The target is the FZ domain of Frizzled-3 from Drosophila melanogaster. Its site combines an arginine-rich helical stretch with hydrophobic side chains and exposed backbone near the C-terminus. The binder is an antibody Fv, numbered sequentially along each chain. All structures and binding effects here are predicted; nothing is measured.

Target sequence: PNGLQCQPIAVSACQGLGYNMTALPNLAGHTNQLEAELQIAKLVPLIESGCSRRARFLLCSSLFPLCTPDVPRPVAACKLLCETVRGECMENAPPELMELWPSFLNCDGLPQPEKHELCMQI

Starting design: VH: EVQLVQSGAEVKKPGESLKISCKGSGYTFTNNFIGWVRQMPGKGLEWMGDINPKYSKTTYSEKFKVQVTISADKSISTAYLQWSSLKASDTAMYYCARELNGGSSDWERVFDYWGQGTLVTVSS VL: DIVMTQTPLSLSVTPGQPASISCRSSQSTGMFIIGNDVHWYLQKPGQSPQLLIYKISNRFSGVPDRFSGSGSGTDFTLKISRVEAEDVGVYYCSQEHDSQLTFGQGTKVEIK

A model of the two together, with the target as the first chain:
Amino acid sequence: PNGLQCQPIAVSACQGLGYNMTALPNLAGHTNQLEAELQIAKLVPLIESGCSRRARFLLCSSLFPLCTPDVPRPVAACKLLCETVRGECMENAPPELMELWPSFLNCDGLPQPEKHELCMQI
Amino acid sequence: EVQLVQSGAEVKKPGESLKISCKGSGYTFTNNFIGWVRQMPGKGLEWMGDINPKYSKTTYSEKFKVQVTISADKSISTAYLQWSSLKASDTAMYYCARELNGGSSDWERVFDYWGQGTLVTVSS
Amino acid sequence: DIVMTQTPLSLSVTPGQPASISCRSSQSTGMFIIGNDVHWYLQKPGQSPQLLIYKISNRFSGVPDRFSGSGSGTDFTLKISRVEAEDVGVYYCSQEHDSQLTFGQGTKVEIK
Repeated sequence: PNGLQCQPIAVSACQGLGYNMTALPNLAGHTNQLEAELQIAKLVPLIESGCSRRARFLLCSSLFPLCTPDVPRPVAACKLLCETVRGECMENAPPELMELWPSFLNCDGLPQPEKHELCMQI
Repeated sequence: EVQLVQSGAEVKKPGESLKISCKGSGYTFTNNFIGWVRQMPGKGLEWMGDINPKYSKTTYSEKFKVQVTISADKSISTAYLQWSSLKASDTAMYYCARELNGGSSDWERVFDYWGQGTLVTVSS
Repeated sequence: DIVMTQTPLSLSVTPGQPASISCRSSQSTGMFIIGNDVHWYLQKPGQSPQLLIYKISNRFSGVPDRFSGSGSGTDFTLKISRVEAEDVGVYYCSQEHDSQLTFGQGTKVEIK
């Protein structure tokens, strides 16, 4: 669109992240929240596995990046957070857990503070 | 009721190895991370690290990561803190503690139940 | 490297009077920080620490309602509305950043 339009996160599974406003399209390329909701539903087993404290934050913030008037573009999670969750959940993990990692999420594509890019950290 | 019961006090000499234990009961052991906290005599609390016993994944404090090993045996609901070579400066009270869990992946590094502590004294 | 600074380090309170303990977090990052949660513990003399408040303002089960927490950004406060004799001990705040948990240095609360 012609400008950043923030909207409330409507998907209950992704509320309570520490922010409540997001914008589309998201990191998976979704243009509405229903698409994102269907994607997050497929990721619930990973979130509920208990492999990482931050799996829900990472996955939800990838689909519902932070939107704030203070910043001209939606803000994604930092690469380091993604790598931490991936290491906790995927490395030397049982096969049933390993197959749950979403194909749209590549940690190498996420912003880094070392490159002066804005990103979310906890 | 949730309980964390630690092994008894230890008196050791520098250079000796030591492995202390923390047994959890009253809950499903693999549902919660177990952390270790040091308290030197007369001092405050210091986080040493924690372990996810479900997947045997550890996170260490940067200060302690080359000094200790954290492990768990989920078949007996027990976490461990281990030194290969003790120093006199390791003299302290060591607590294990269970991390609060709301039943989701939003686990926080906040400790809801604590063990009674294991006093480790290292002197020549 | 997050440092949690507590003030005061020692507090002497008349029973029934309020008390307030502050915890300040240092931050030295260029990141957009979300969810700066602070937790509070009490270690009574000769005992293990016990959880009082988690995630800034949530009282843990069994904690009296005279304890409350508040704060945002880098400044957080634990308040005791009416201090009782059983409230003596050392209070610690804690915060996690970048998978590193840090405790404040502690605030000793005594009854005068």

Each trial alters the parent, meaning the best design so far.

Q: Do heavy-chain K57H and E99Y with light-chain F32I and I33S improve recognition of the target?

A: No, predicted recognition worsens, and the parent stays. Target R53 loses its salt bridges to heavy-chain E99 and D50, which probably outweighs a new hydrogen bond from light-chain S33 to target Q121.

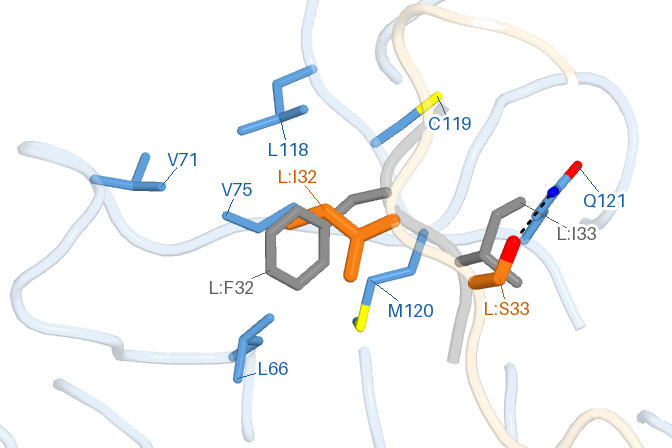
Light-chain F32I and I33S near target L66 and Q121, with old side chains gray, new ones orange and target residues blue. Throughout, dashed lines are the polar contacts of just the one model drawn; the description keeps to bonds found in a majority of the models.

Q: Does the variant with heavy-chain K54R and light-chain M31I and I34V bind less well than the parent?

A: No, it is predicted to bind better and becomes the parent. Heavy-chain R54 still bonds to target S49's backbone, light-chain I31 meets target P113 and Q121, and light-chain V34 rests against target G18, F57 and M120. These unchanged contacts leave the gain unexplained.

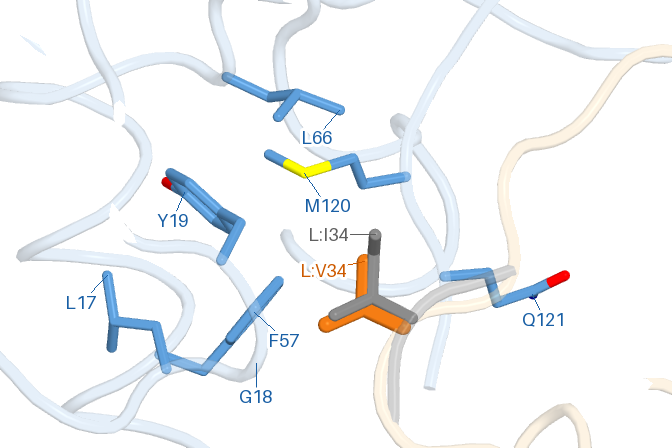
Light-chain I34V beside target G18, F57 and M120.

Q: Which direction does binding move with heavy-chain G102L, W107G and E108D?

A: Upward, by prediction, and all three are carried forward. In CDR-H3, leucine now lies against target R53, while glycine trades tryptophan's packing for a backbone hydrogen bond to that arginine. Aspartate forms a salt bridge with target R54, suggesting the shorter acid is better placed.

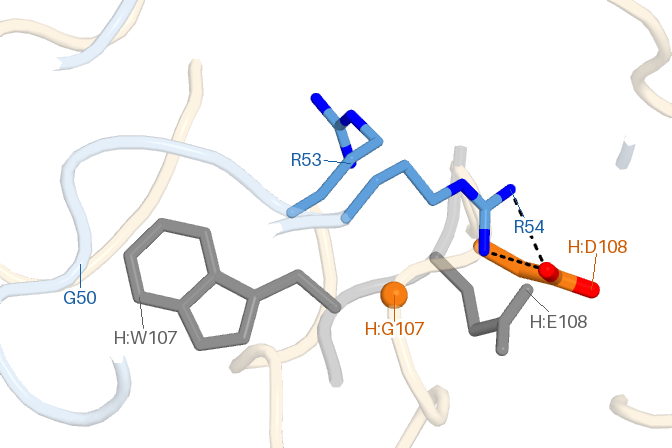
Heavy-chain W107G and E108D with target G50, R53 and R54.

Q: Would the heavy-chain K57R and D108I variant bind less well than the parent?

A: No, it is expected to bind about as well; the parent stays. Isoleucine gives up the salt bridge to target R54. The new arginine's contacts with target E88 and E91 may compensate.

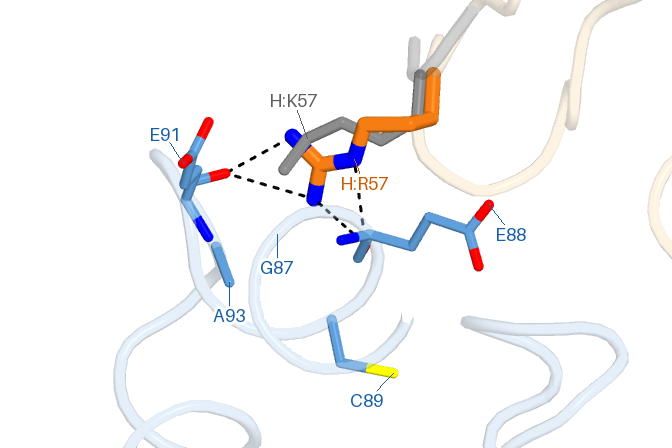
Heavy-chain K57R near target E88 and E91.

Q: What's the verdict on heavy-chain G103Y and D106N?

A: Mildly favourable: predicted binding improves slightly, giving a new parent. Tyrosine reaches target S12's backbone and leans on target R56. Asparagine exchanges a salt bridge with R56 for a hydrogen bond and also engages target L17's backbone, plausibly because an amide can donate hydrogen bonds where aspartate cannot.

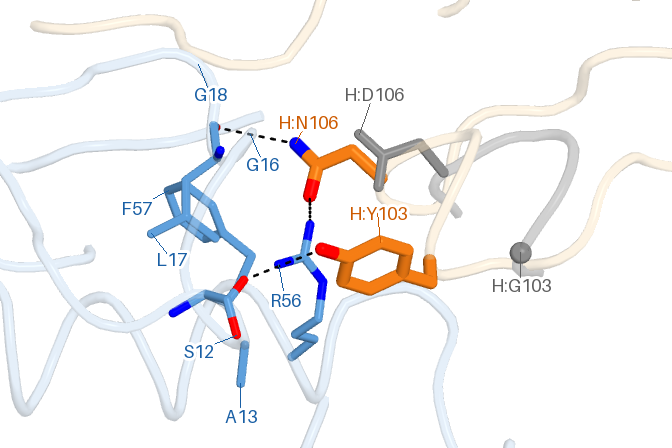
Heavy-chain D106N and G103Y with target S12, L17 and R56.

Q: Do heavy-chain R54S, Y103W and N106D with light-chain V34W confer improved recognition?

A: No, predicted recognition worsens greatly, and none is kept. Light-chain position 34 loses its packing against target G18, F57 and M120 and its backbone bond to Q121; tryptophan may be too bulky here. The heavy chain also loses hydrogen bonds to target S12, L17 and S49.

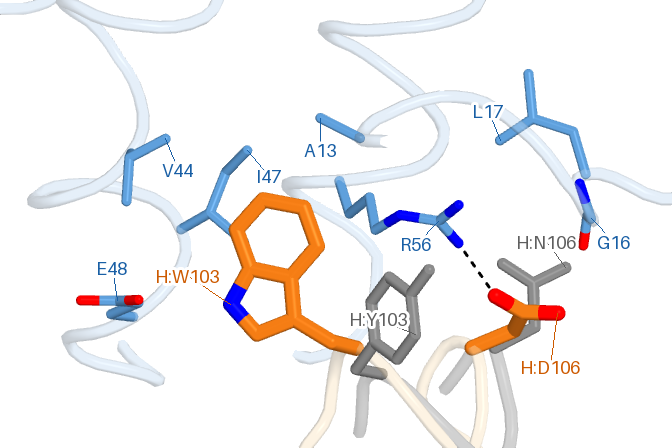
Heavy-chain Y103W and N106D near target L17, I47 and R56.

Q: Does the variant with heavy-chain K57R and N106F and light-chain G35V bind less well than the parent?

A: Yes, less well in the prediction, so it is dropped. Phenylalanine covers target L17 and F57 but cannot make asparagine's side-chain hydrogen bonds. The binder shifts, and the valine's new contacts with target M120 and Q121 apparently fail to compensate.

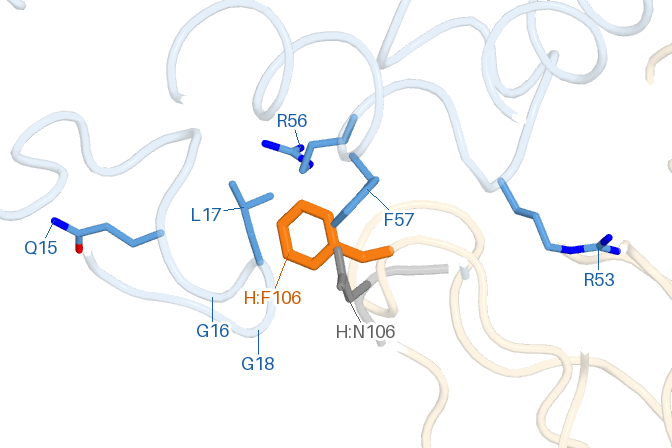
Heavy-chain N106F among target L17, R56 and F57.

Q: Which way does binding move with heavy-chain R54P, L102D and N106Y?

A: Downward, as modelled; the parent stays. Proline loses the bond to target S49, and tyrosine those to target L17 and R56. Aspartate gives up leucine's contact with target R53 without forming a salt bridge, so an opposite charge does not guarantee pairing.

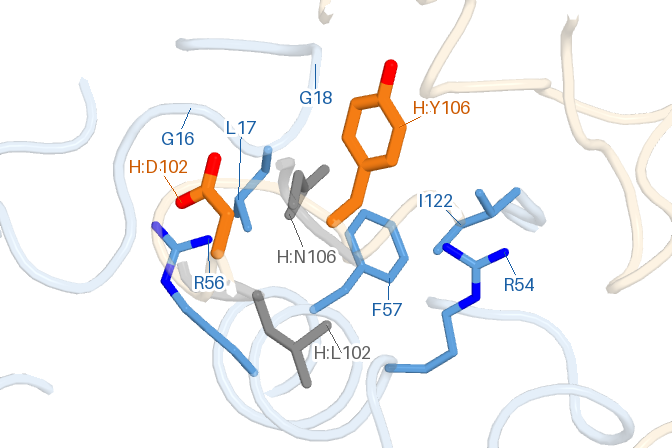
Heavy-chain N106Y and L102D with target R54, F57 and I122.

Q: Would the heavy-chain N106D and R109Q variant bind less well than the parent?

A: Yes, far less well by prediction, and it is discarded. Aspartate pairs with target R56 but loses the bonds to target L17 and R54. Glutamine removes a positive charge beside target R53, which might seem helpful; the contacts do not readily explain so large a drop.

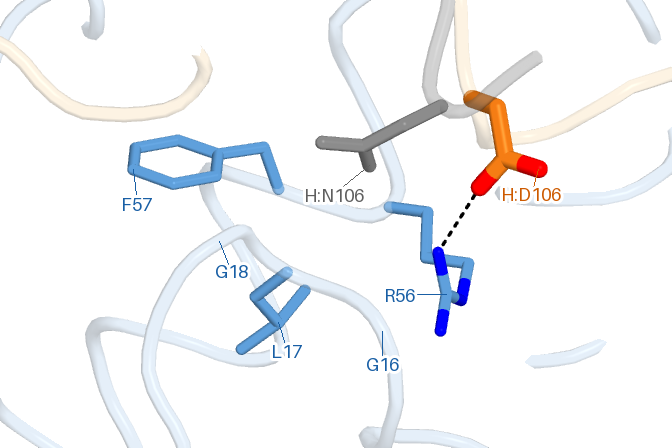
Heavy-chain N106D beside target L17 and R56.

Q: What's the verdict on heavy-chain Y55S and K57Y with light-chain V34F?

A: Very unfavourable, with much weaker predicted binding; the parent stays. CDR-H2 loses its tyrosine's hold on target S49 and C51 and its salt bridge to target E88. These losses may matter more than the phenylalanine's added contact with target Y19.

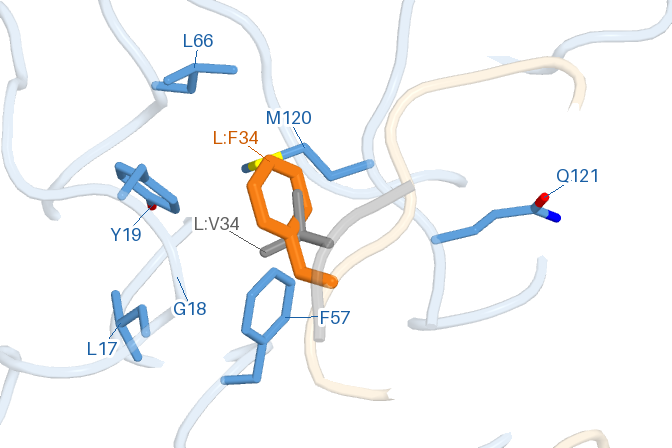
Light-chain V34F near target Y19, F57 and M120.

Q: Do heavy-chain R54H, K57H and N106E with light-chain N36W improve recognition?

A: No, modelled recognition worsens, and none is kept. Heavy-chain H57 finds hydrogen bonds to the target backbone, but the salt bridge to target E88 goes, along with the bonds from heavy-chain positions 54 and 106 to target S49, L17 and R56. The tryptophan finds no lasting partner.

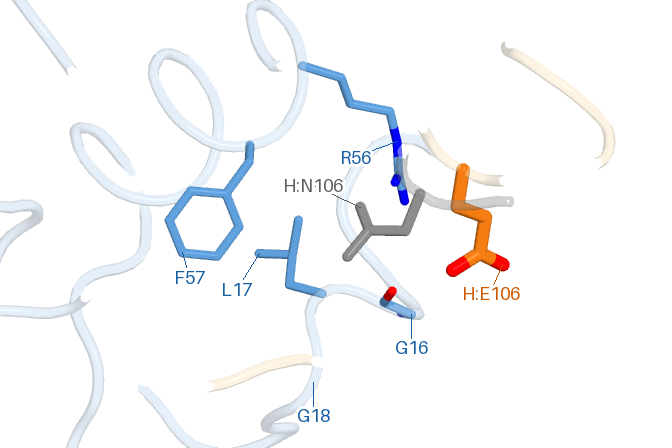
Heavy-chain N106E with target L17 and R56.

Q: Does the variant with heavy-chain F33W and N52T and light-chain I31L and V34S bind less well than the parent?

A: No, predicted binding is about the same; the parent stays. The binder repositions, with tryptophan preserving contact with target R53 and leucine touching target L118 and C119. Serine abandons valine's hydrophobic contacts, so these appear dispensable in this arrangement.

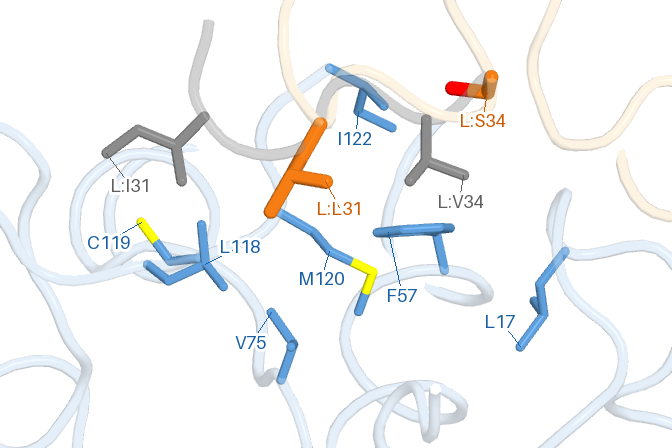
Light-chain V34S and I31L near target F57, L118 and C119.

Q: Which direction does binding move with heavy-chain N106D and G107W and light-chain V34I?

A: Downward in the prediction, so these reversions are dropped. Isoleucine keeps valine's contacts, but the binder shifts, aspartate releases target L17, and tryptophan loses the backbone bond to target R53. Glycine's flexibility may help CDR-H3 fit there.

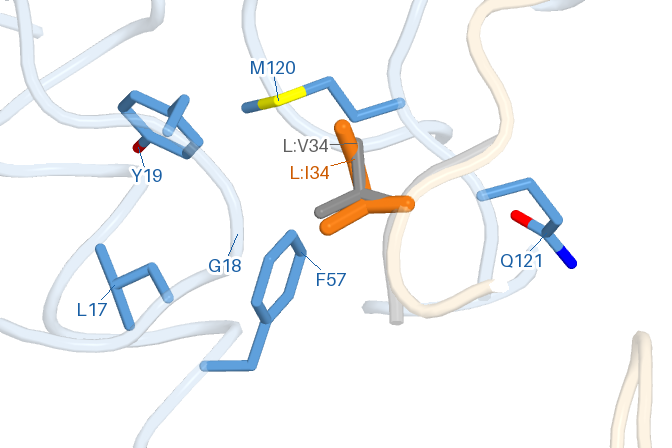
Light-chain V34I beside target G18, F57 and M120.

Q: Would a variant with heavy-chain E99N and light-chain F32Y and V34L bind less well than the parent?

A: Yes, weaker binding is expected; the parent stays. The heavy-chain change reduces a salt bridge with target R53 to a hydrogen bond. Tyrosine touches less of the hydrophobic patch, missing target V71, V75 and M120, and leucine loses the backbone bond to target Q121.

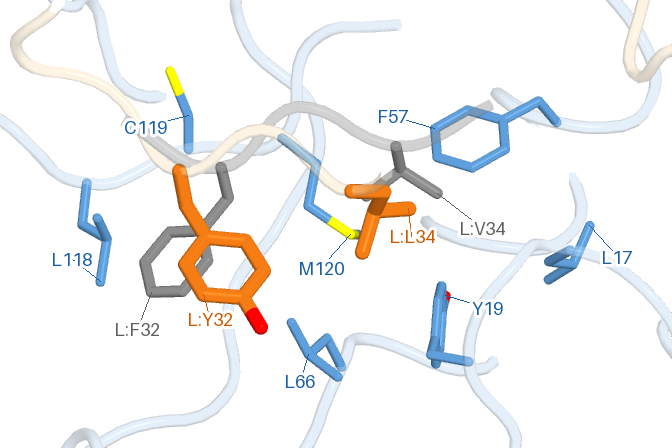
Light-chain V34L and F32Y with target F57, L66 and M120.

Q: What's the verdict on heavy-chain Y103W and D108W?

A: Neutral: predicted binding is essentially unchanged, and neither is kept. A hydrogen bond to target S12 and a salt bridge to target R54 give way to packing on target A13, I47, R54 and I122. The broad rings may repay the lost polar contacts.

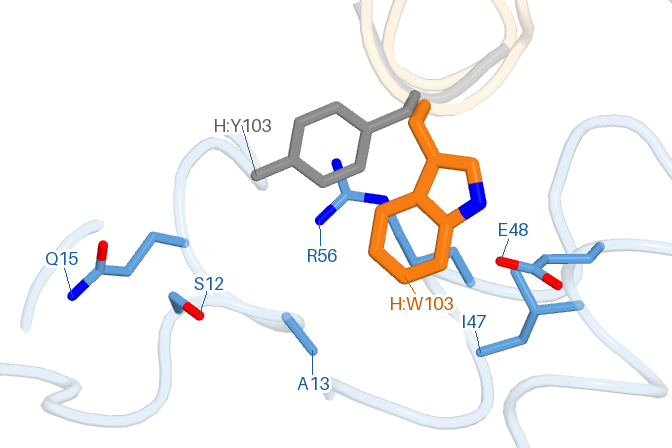
Heavy-chain Y103W near target A13, I47 and R56.

Q: Do heavy-chain K57H and N106L confer improved recognition?

A: No, predicted recognition is about the same, and the parent stays. Histidine swaps the salt bridge with target E88 for packing and a bond to target N92's backbone. Leucine, close to asparagine in size, settles against target L17 and F57, perhaps offsetting the missing amide.

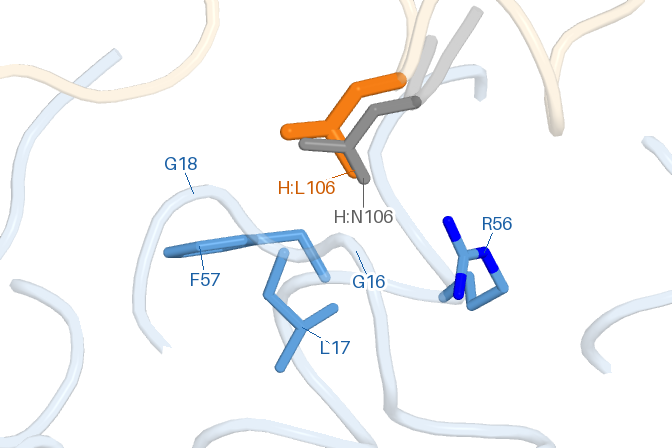
Heavy-chain N106L beside target L17 and F57.

Q: Does the variant with heavy-chain F33Y and R109D and light-chain F32M bind less well than the parent?

A: Yes, far less well as computed, and it is discarded. Tyrosine still meets target R53, but aspartate loses touch with it despite their opposite charges. Methionine keeps target L66 and L118 while losing V71, V75 and M120, suggesting a poorer fit than phenylalanine's.

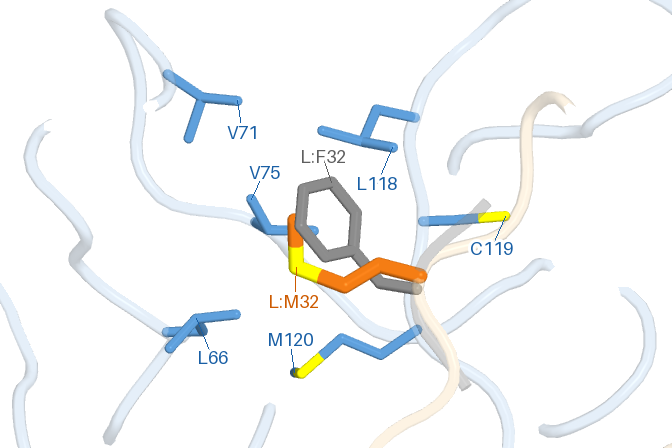
Light-chain F32M among target L66, V75 and L118.

Q: Which way does binding move with heavy-chain K57N and L102T and light-chain E96Y?

A: Sharply downward, by prediction; the parent stays. Threonine maintains contact with target R53, but the salt bridge to target E88 disappears, and the light chain's bridge to target R54 becomes a hydrogen bond. Since other variants tolerate losing the E88 pairing, the light-chain change is a plausible contributor.

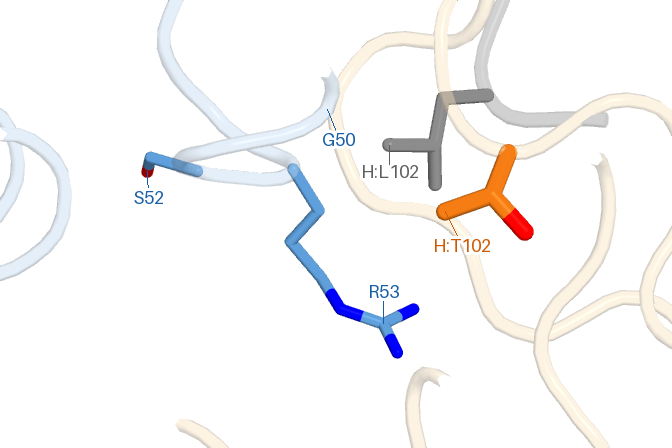
Heavy-chain L102T with target G50, S52 and R53.

Q: Would a variant with heavy-chain S104I and light-chain G30N, H97F and D98K bind less well than the parent?

A: No, it is predicted to bind better and becomes the parent. The phenylalanine only grazes target I122, and the other new residues make no stable contact. Elsewhere, heavy-chain R54 gains a bond to target E48's backbone, heavy-chain K57 switches from target E88 to E91, and light-chain I31 reaches target Y19. The benefit may be indirect, through loop shape.

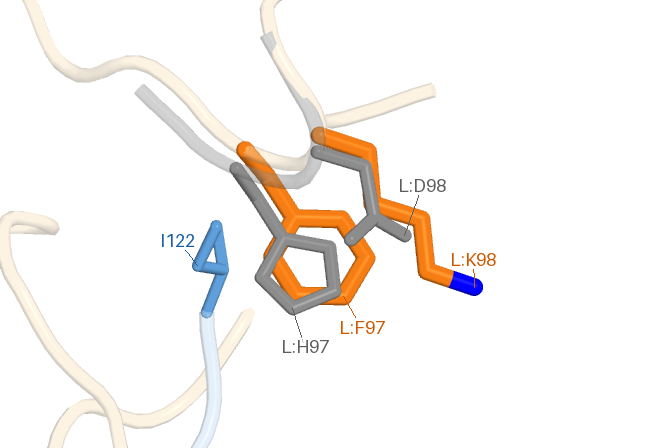
Light-chain H97F and D98K near target I122.

This design is the best overall, with far better predicted binding than the start and a confidently modelled interface.

Final design: VH: EVQLVQSGAEVKKPGESLKISCKGSGYTFTNNFIGWVRQMPGKGLEWMGDINPRYSKTTYSEKFKVQVTISADKSISTAYLQWSSLKASDTAMYYCARELNLYISNGDRVFDYWGQGTLVTVSS VL: DIVMTQTPLSLSVTPGQPASISCRSSQSTNIFIVGNDVHWYLQKPGQSPQLLIYKISNRFSGVPDRFSGSGSGTDFTLKISRVEAEDVGVYYCSQEFKSQLTFGQGTKVEIK

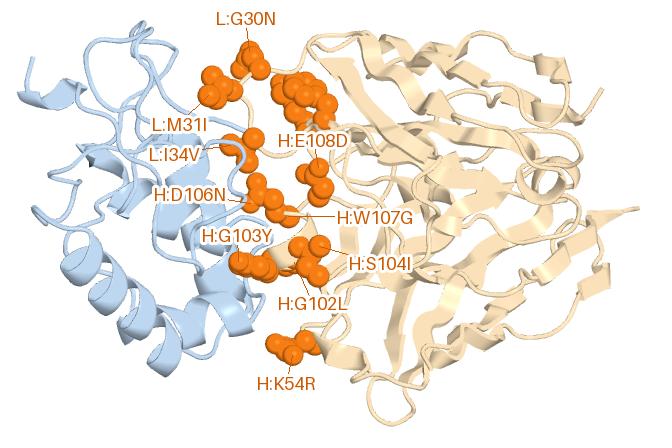
The final complex, with the target pale blue, the binder pale orange and side chains that differ from the start as orange spheres.

The predictions favour acids positioned to pair with the target's arginines: heavy-chain D50 and E99 for target R53, and heavy-chain D108 and light-chain E96 for target R54, although the acid at 108 appears replaceable. Heavy-chain F33, L102 and R109 pack around target R53, with flexible G107 bonding through its backbone. Exposed target backbone suits hydrogen-bond donors, namely heavy-chain R54, Y55, Y103 and N106. The hydrophobic patch suits light-chain F32 and a compact residue such as light-chain V34, both pairing with target Q121's backbone.

Because changes always come in groups, individual blame is uncertain. Still, the predictions argue against replacing heavy-chain R109, removing the acids at heavy-chain 99 or light-chain 96, shrinking heavy-chain Y55, enlarging light-chain V34, or placing an acid or aromatic ring at heavy-chain 106.